# Exploring a nanobody's interface, swap by swap

The target is a protein from Pentapetalae listed as angiotensin-converting enzyme 2.

Target sequence: MSADKSHASAAAYIHTVQHLIEECILLNMSKQECMEALSRQAHIQPLITSTVWNELEKENREFFDGYMKSLKARASRGGGGAGEGGSGSDSSSQ

Starting nanobody, numbered sequentially along the chain: EVKLVESGGGLVQPGGSLRLSCAASGRTSSIKVVGWYRQTPGKQRDLVAGISKQGLITYGDSVKGRFTISRDNTKNTVYLQMNSLKPEDTAVYYCAAIEGLGSFYSPEVYWGQGTQVTVSS

The predicted pose of the binder on its target:
Amino acid sequence: MSADKSHASAAAYIHTVQHLIEECILLNMSKQECMEALSRQAHIQPLITSTVWNELEKENREFFDGYMKSLKARASRGGGGAGEGGSGSDSSSQ
Amino acid sequence: EVKLVESGGGLVQPGGSLRLSCAASGRTSSIKVVGWYRQTPGKQRDLVAGISKQGLITYGDSVKGRFTISRDNTKNTVYLQMNSLKPEDTAVYYCAAIEGLGSFYSPEVYWGQGTQVTVSS
């Protein structure tokens, strides 16, 4: 809550977004699902989520290549793990 | 070392309800996600519902609107309330605790023993 808190808050905010993205990955969400879920449940602008996701992907190429393959395999089975409506009407986080 | 114990499974008629519990012990502070998965013979385990440390929740499409995941941090327990049960929900339900991606993006997953849920008309 200091004067430098806006800079520290921006860095903390980005770290929070990164942690939430990693939780989305552990919940088996695609990039699009993650953007939607964080928008609804955590009120994070999808552009911010997309930007942080892209940076994580650049830094961890091998993991994300495998993860994307696993999401494709699940989608071809016709059964989604993470629901697109997981952030539906109950996005009020209170 | 995380240990998970599921409970609450059983036999129920279609339309009925069950509440599953997943009690965690050990180094639970490192857990980032707890998920409920289910498996029927001849099929892979499917994610039913998950809840993250930060409170992010997801549901599988076939259970959305009928199942509710919740957590009691004072008891290190995650619950799955299953309402409007259908025969298609018959499966072994497993709790999984996931510690995160780690520095090498290699998640470690701890599984419970499973609890049978049978929905029979």

All structures and binding effects here are model predictions, and experiments might show otherwise.

## 1. V33->Y

Compared with the starting design, which is the first parent, the binder carrying V33->Y shows a large loss of predicted affinity. In the parent, V33 in CDR1 rests against target L26 and L27. The mutant has no reliable pose, but a plausible reading is that a tyrosine ring is too bulky to fit against these leucines.

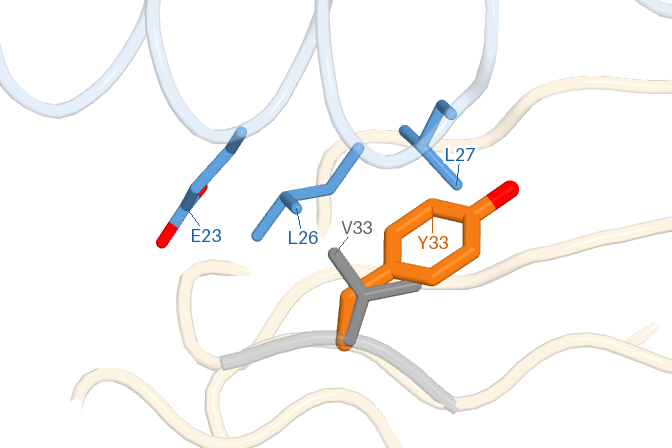
V33->Y overlaid on the parent's pose, with the old side chain gray, the new one orange and target E23, L26 and L27 blue. These views use one predicted model apiece and draw its polar contacts as dashes; some don't hold up in repeat predictions, and the text doesn't count them.

## 2. G50->D/I57->L/Y105->R

This mutant's predicted engagement with the target fades sharply. In the parent's CDR2, G50 grazes target L27 and the I57 backbone hydrogen-bonds to target Q41, while Y105 in CDR3 has no stable partner. The mutant cannot be placed with confidence. A charged aspartate beside a leucine may be costly, although any of the swaps could contribute.

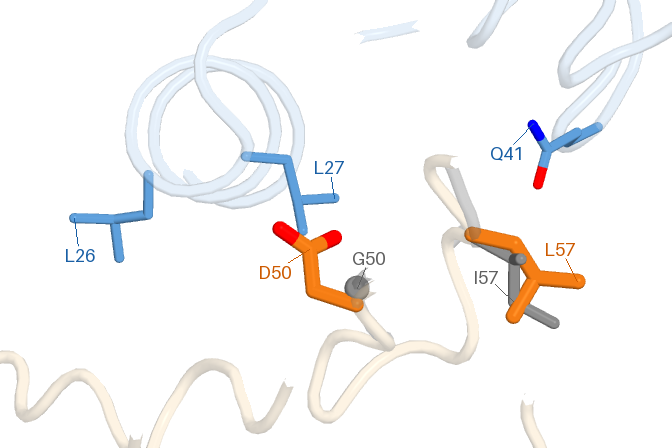
I57->L and G50->D overlaid on the parent's pose, beside target L26, L27 and Q41.

## 3. V33->L

The V33->L mutant's computed affinity decreases steeply. Leucine keeps the hydrophobic character that valine offers target L26 and L27, yet no dependable pose emerges. Together with the tyrosine result, this suggests that space at binder position 33 is tight.

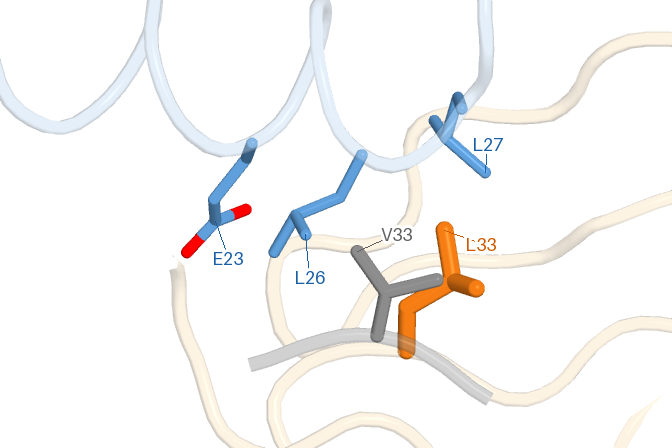
V33->L beside target E23, L26 and L27.

## 4. S52->G/L56->D/Y105->W

The predicted consequence for complex formation is a large loss. The parent's S52 hydrogen-bonds to target E23, and its L56 lies against target L38 and Q41. Glycine removes the hydroxyl, aspartate puts a charge on a partly hydrophobic patch, and tryptophan enlarges a residue with no steady contact. Without a trustworthy pose, these remain possible causes only.

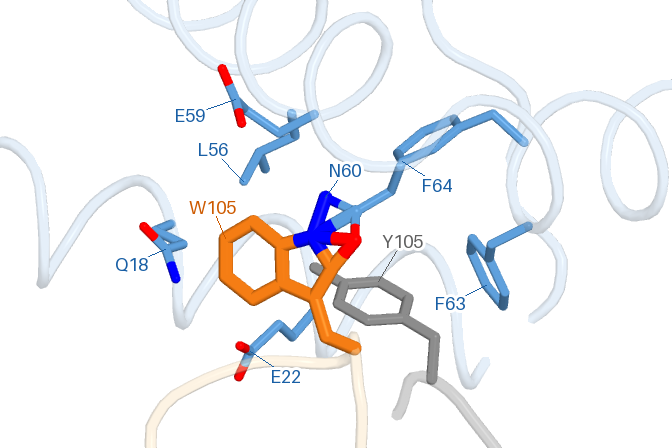
Y105->W with target residues including E22, N60, F63 and F64.

## 5. Q54->S

Q54->S is predicted to leave the binder holding the target more tightly. In CDR2, glutamine leans on target L20 and E23 and makes a backbone hydrogen bond to E23. Serine gives up the packing, keeps that bond and adds another from its side chain, which may explain the gain, since a hydroxyl pairs well with a carboxylate. Elsewhere, binder Y105 now reaches target E22, and binder P107 meets target L26. This mutant becomes the parent.

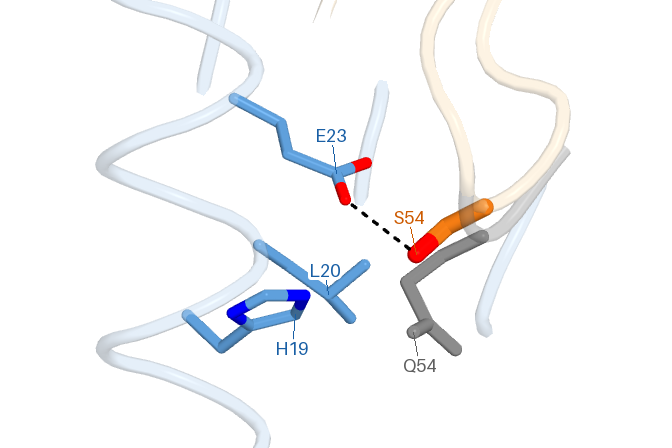
Q54->S beside target H19, L20 and E23.

## 6. G50->K/G55->Y/E99->D

In modelled binding, this mutant is a regression from the parent. K50 lies along target L27 and hydrogen-bonds to target N28 and the L26 backbone. Binder position 55 still only brushes target Q41, and position 99 loses its faint touch on target L26. The pose shifts, separating binder Q44, T58 and Y105 from target R77, L27 and E22, respectively. The new bonds apparently fail to repay these losses.

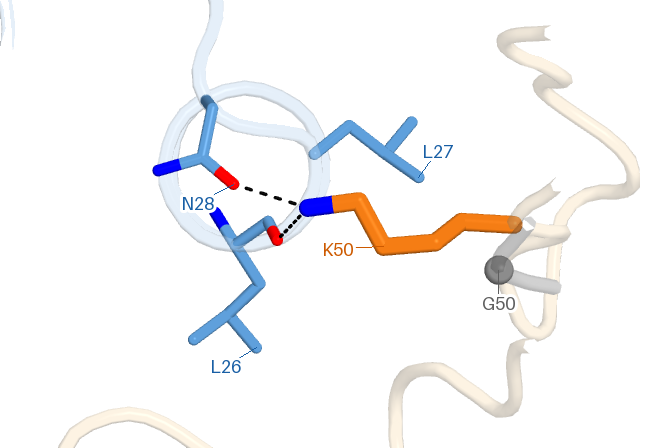
G50->K beside target L26, L27 and N28.

## 7. G55->K/Y59->S/Y105->F

Relative to the parent, the binder carrying these swaps loses predicted affinity. The parent's Y105 hydrogen-bonds to target E22 and nestles against E22, N60, F63 and F64. Phenylalanine, lacking the hydroxyl, keeps none of these contacts in the shifted pose. Binder position 55 still skims target Q41, and position 59 stays out of contact. The vacated patch is a possible cause, but no swap is tested alone.

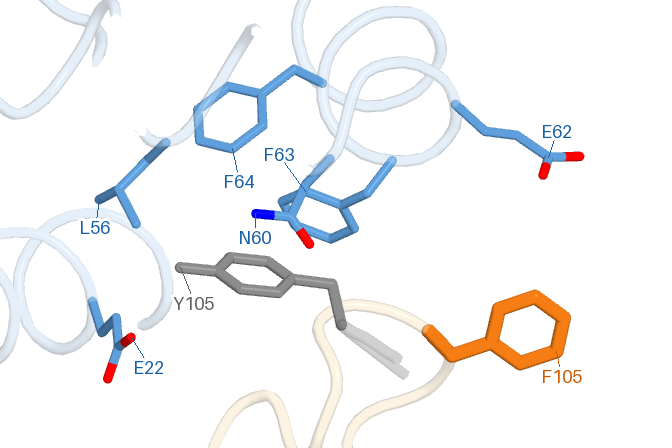
Y105->F with target residues including E22, N60, F63 and F64.

## 8. K32->R/P107->I

This mutant's modelled engagement with the target intensifies. In CDR1, K32 touches only target L26. Arginine keeps that contact, packs and forms a salt bridge with target E22, and hydrogen-bonds to both the side chain and backbone of target H19, as its broad guanidinium group can serve several partners. In CDR3, isoleucine retains proline's contact with target L26 and extends to F63. Either swap could help, and both pass into the new parent.

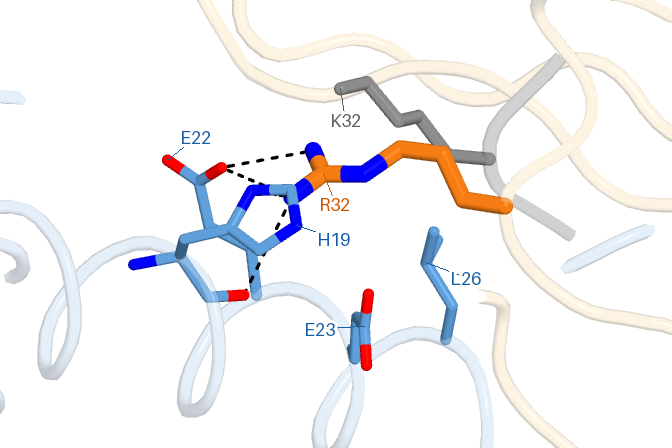
K32->R beside target H19, E22, E23 and L26.

## 9. V33->A/L56->I/V109->T

This mutant's predicted affinity increases. A33 releases target L26 but stays on L27, and I56 covers target L20, L38 and Q41 just as leucine does. Binder position 109 loses a marginal contact with target S89. The pose adjusts, bringing binder T58 against target M29. A smaller residue 33 may let the surfaces settle together, consistent with mutants 1 and 3, though its share cannot be separated. All three swaps are carried forward.

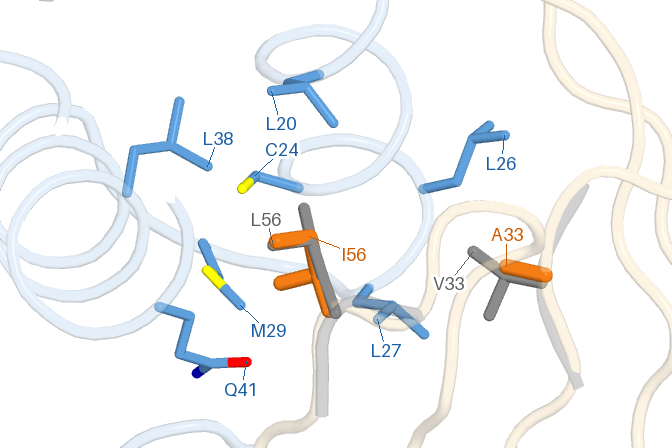
L56->I and V33->A with target residues including L20, L26, L27, L38 and Q41.

## 10. L101->R/Y105->K/S106->D

For complex formation, these swaps make little predicted difference, and the parent stays. Binder L101 normally covers target E22, I25, L26 and F63, next to the patch held by binder Y105. None of the new charged residues contacts the target steadily. However, the pose changes and binder F104 moves onto target E22, I25 and L56, so this neighbouring ring may compensate.

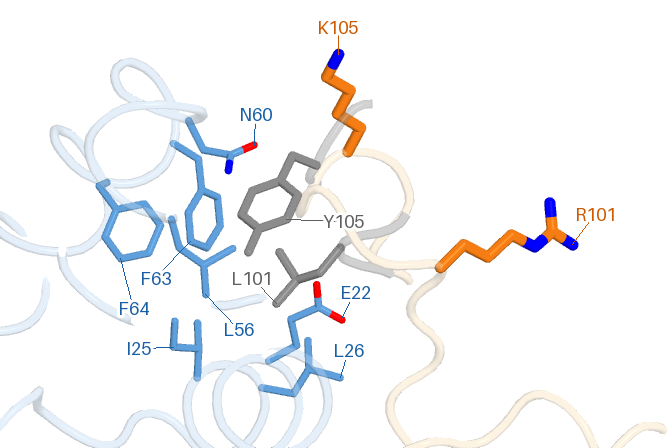
Y105->K and L101->R with target residues including E22, I25, L26 and F63.

## 11. A33->L/K53->H

These swaps are expected to leave the binder holding the target far less tightly. L33 reaches target L26 as well as L27, while binder position 53 still only grazes target E23. In the altered pose, binder R32 gains a salt bridge to target E23 and binder I56 meets target L27. However, binder T58 leaves target M29, and binder L101 leaves target E22 and I25. As mutant 3 suggests, leucine may act as a wedge here.

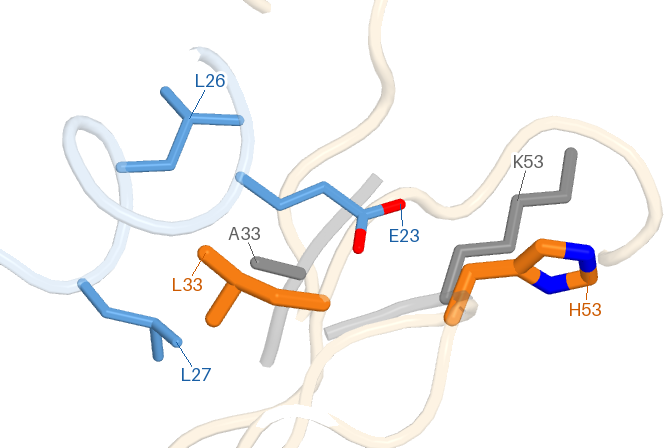
A33->L and K53->H beside target E23, L26 and L27.

## 12. I56->T/E108->I/T109->V

In predicted binding, this mutant is a large step back from the parent. Binder I56 sits snugly against target L20, L38 and Q41, whereas the smaller, more polar threonine merely skims that area, and the pose moves. Binder positions 108 and 109 have no stable contact before or after, making lost hydrophobic packing the likeliest explanation, though an unproven one.

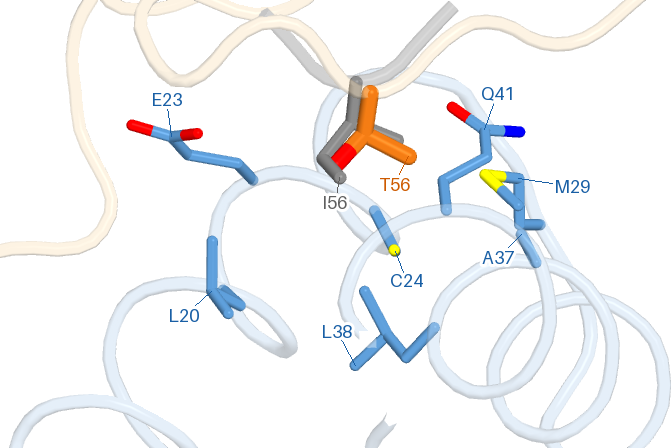
I56->T with target residues including L20, C24, L38 and Q41.

## 13. I107->T/T109->D

Compared with the parent, the binder carrying this pair shows lower computed affinity. I107 presses on target L26 and F63, but threonine keeps only a light touch on L26. Binder position 109 remains unengaged. As the pose shifts, binder R32 loses its bond to the target H19 backbone, and binder L101 slips off target E22 and I25. Binder F104 arrives at target E22, N60 and F63, apparently without making up the difference.

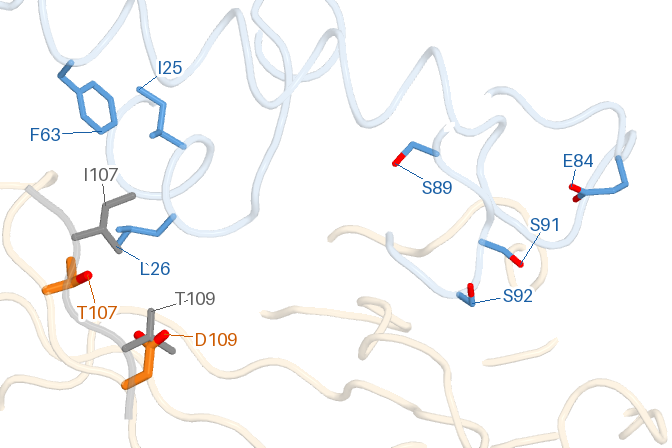
I107->T and T109->D with target residues including I25, L26, F63 and S89.

## 14. Y105->K/T109->V

This mutant's predicted engagement remains about steady, so the parent is kept. Lysine gives up tyrosine's hydrogen bond to target E22 and all its packing, and binder position 109 still has no partner. Binder F104 again steps in as the pose changes, meeting target E22, L56 and N60. The patch seems able to accept either aromatic residue.

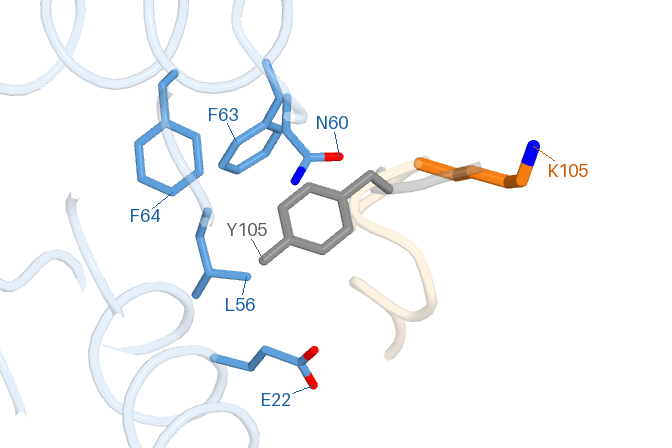
Y105->K beside target E22, L56, N60, F63 and F64.

## 15. S54->W/T109->Q

This mutant's computed affinity is roughly maintained, and neither swap is adopted. W54 loses serine's side-chain hydrogen bond to target E23, retains the backbone one, and spreads over target L20, Q41 and A42. Binder position 109 stays unengaged. New packing plausibly offsets the lost bond, and position 54 appears to have room for a large ring.

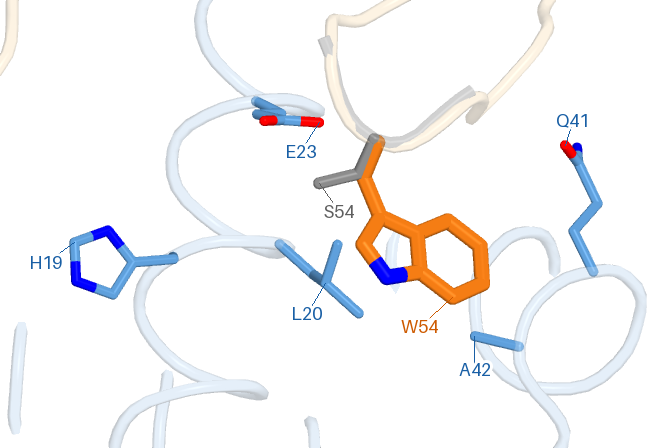
S54->W beside target H19, L20, E23, Q41 and A42.

## 16. L101->R/Y105->K/S106->R

The modelled effect on complex formation is close to none, leaving the parent in place. As in mutant 10, binder positions 101 and 105 lose their contacts and the pose shifts, this time placing binder F104 on target E22, I25 and N60. Position 106 makes no steady contact as serine, aspartate or arginine, which may be why its charge matters little.

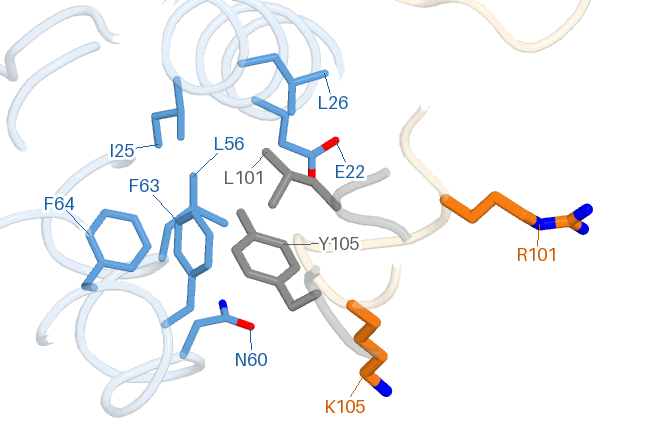
Y105->K and L101->R with target residues including E22, I25, N60 and F63.

## 17. K53->R/S54->G/I107->T

By prediction, these swaps leave the binder less tightly bound. Binder position 53 still brushes target E23, G54 keeps only the backbone bond to it, and T107 again loses target F63 and most of its hold on L26. In the new pose, binder I56 leaves target Q41 and binder L101 leaves target I25 and F63, while binder F104 finds target E22, F63 and F64. The echo of mutant 13 points to I107->T, though losing the serine hydroxyl may contribute.

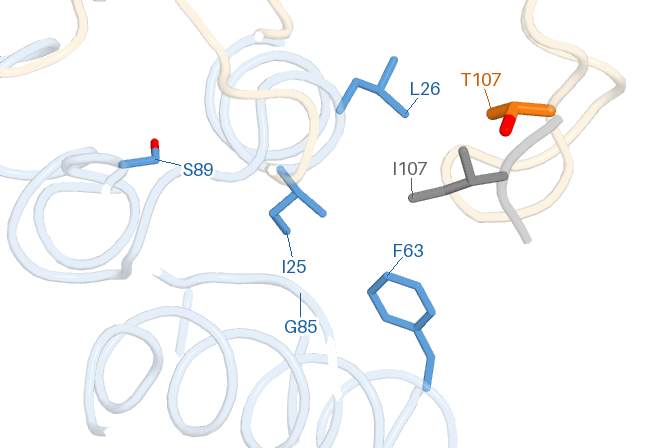
I107->T with target residues including I25, L26 and F63.

## 18. G50->I/E108->Q/T109->I

In computed binding, this mutant falls far behind the parent. I50 presses against target L27, which glycine hardly reaches, and binder positions 108 and 109 remain without stable contacts. The pose shifts: binder A33 loses target L27, binder R32 loses a hydrogen bond to target H19, and binder L101 loses target E22. Binder F104 gains target E22, I25 and F63. Alongside mutants 2 and 6, this suggests that a side chain at position 50 crowds the interface.

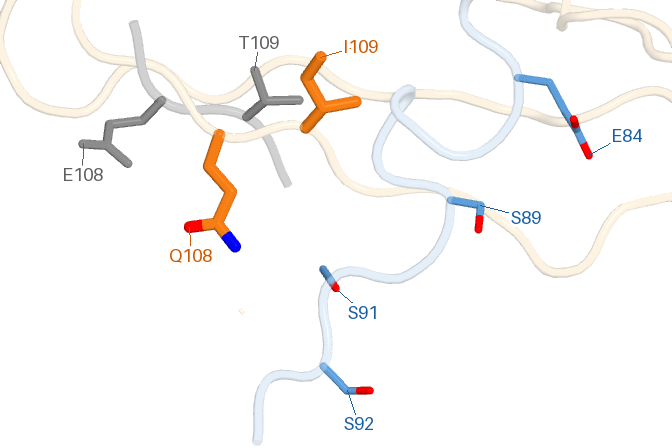
T109->I and E108->Q beside target E84, S89, S91 and S92.

## What this target wants from a binder

The best design is mutant 9, which carries K32->R/V33->A/Q54->S/L56->I/P107->I/V109->T. It is predicted to bind far better than the starting nanobody, with a confidently modelled interface.

Final sequence: EVKLVESGGGLVQPGGSLRLSCAASGRTSSIRAVGWYRQTPGKQRDLVAGISKSGIITYGDSVKGRFTISRDNTKNTVYLQMNSLKPEDTAVYYCAAIEGLGSFYSIETYWGQGTQVTVSS

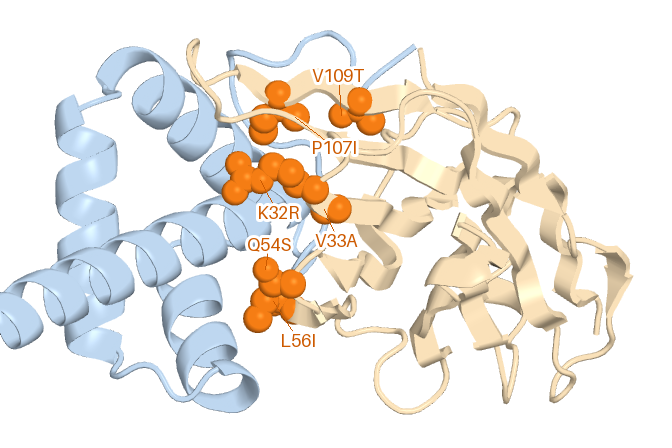
The final complex, with the target pale blue, the binder pale orange and side chains that differ from the start as orange spheres.

The predictions favor polar partners for H19, E22 and E23 on the target helix. Binder R32 serves the first two, and binder S52 and S54 hydrogen-bond to the third, although tryptophan also appears acceptable at 54.

They also favor hydrophobic cover for the nearby nonpolar surface. Binder I98, L101 and I107 gather around target L26, with the last two reaching F63. Binder A33, L47 and T58 meet target L27, and binder I56 lies on target L20, L38 and Q41. The patch around target E22 and N60 seems to prefer an aromatic ring: losing binder Y105, even along with L101, is tolerated in mutants where F104 moves in.

On the binder, the predictions argue against anything larger than valine at 33. Less directly, because those swaps come in combinations, they argue against replacing G50 or putting polar residues at 56 and 107. Positions 106, 108 and 109 make no steady contact and show no clear preference.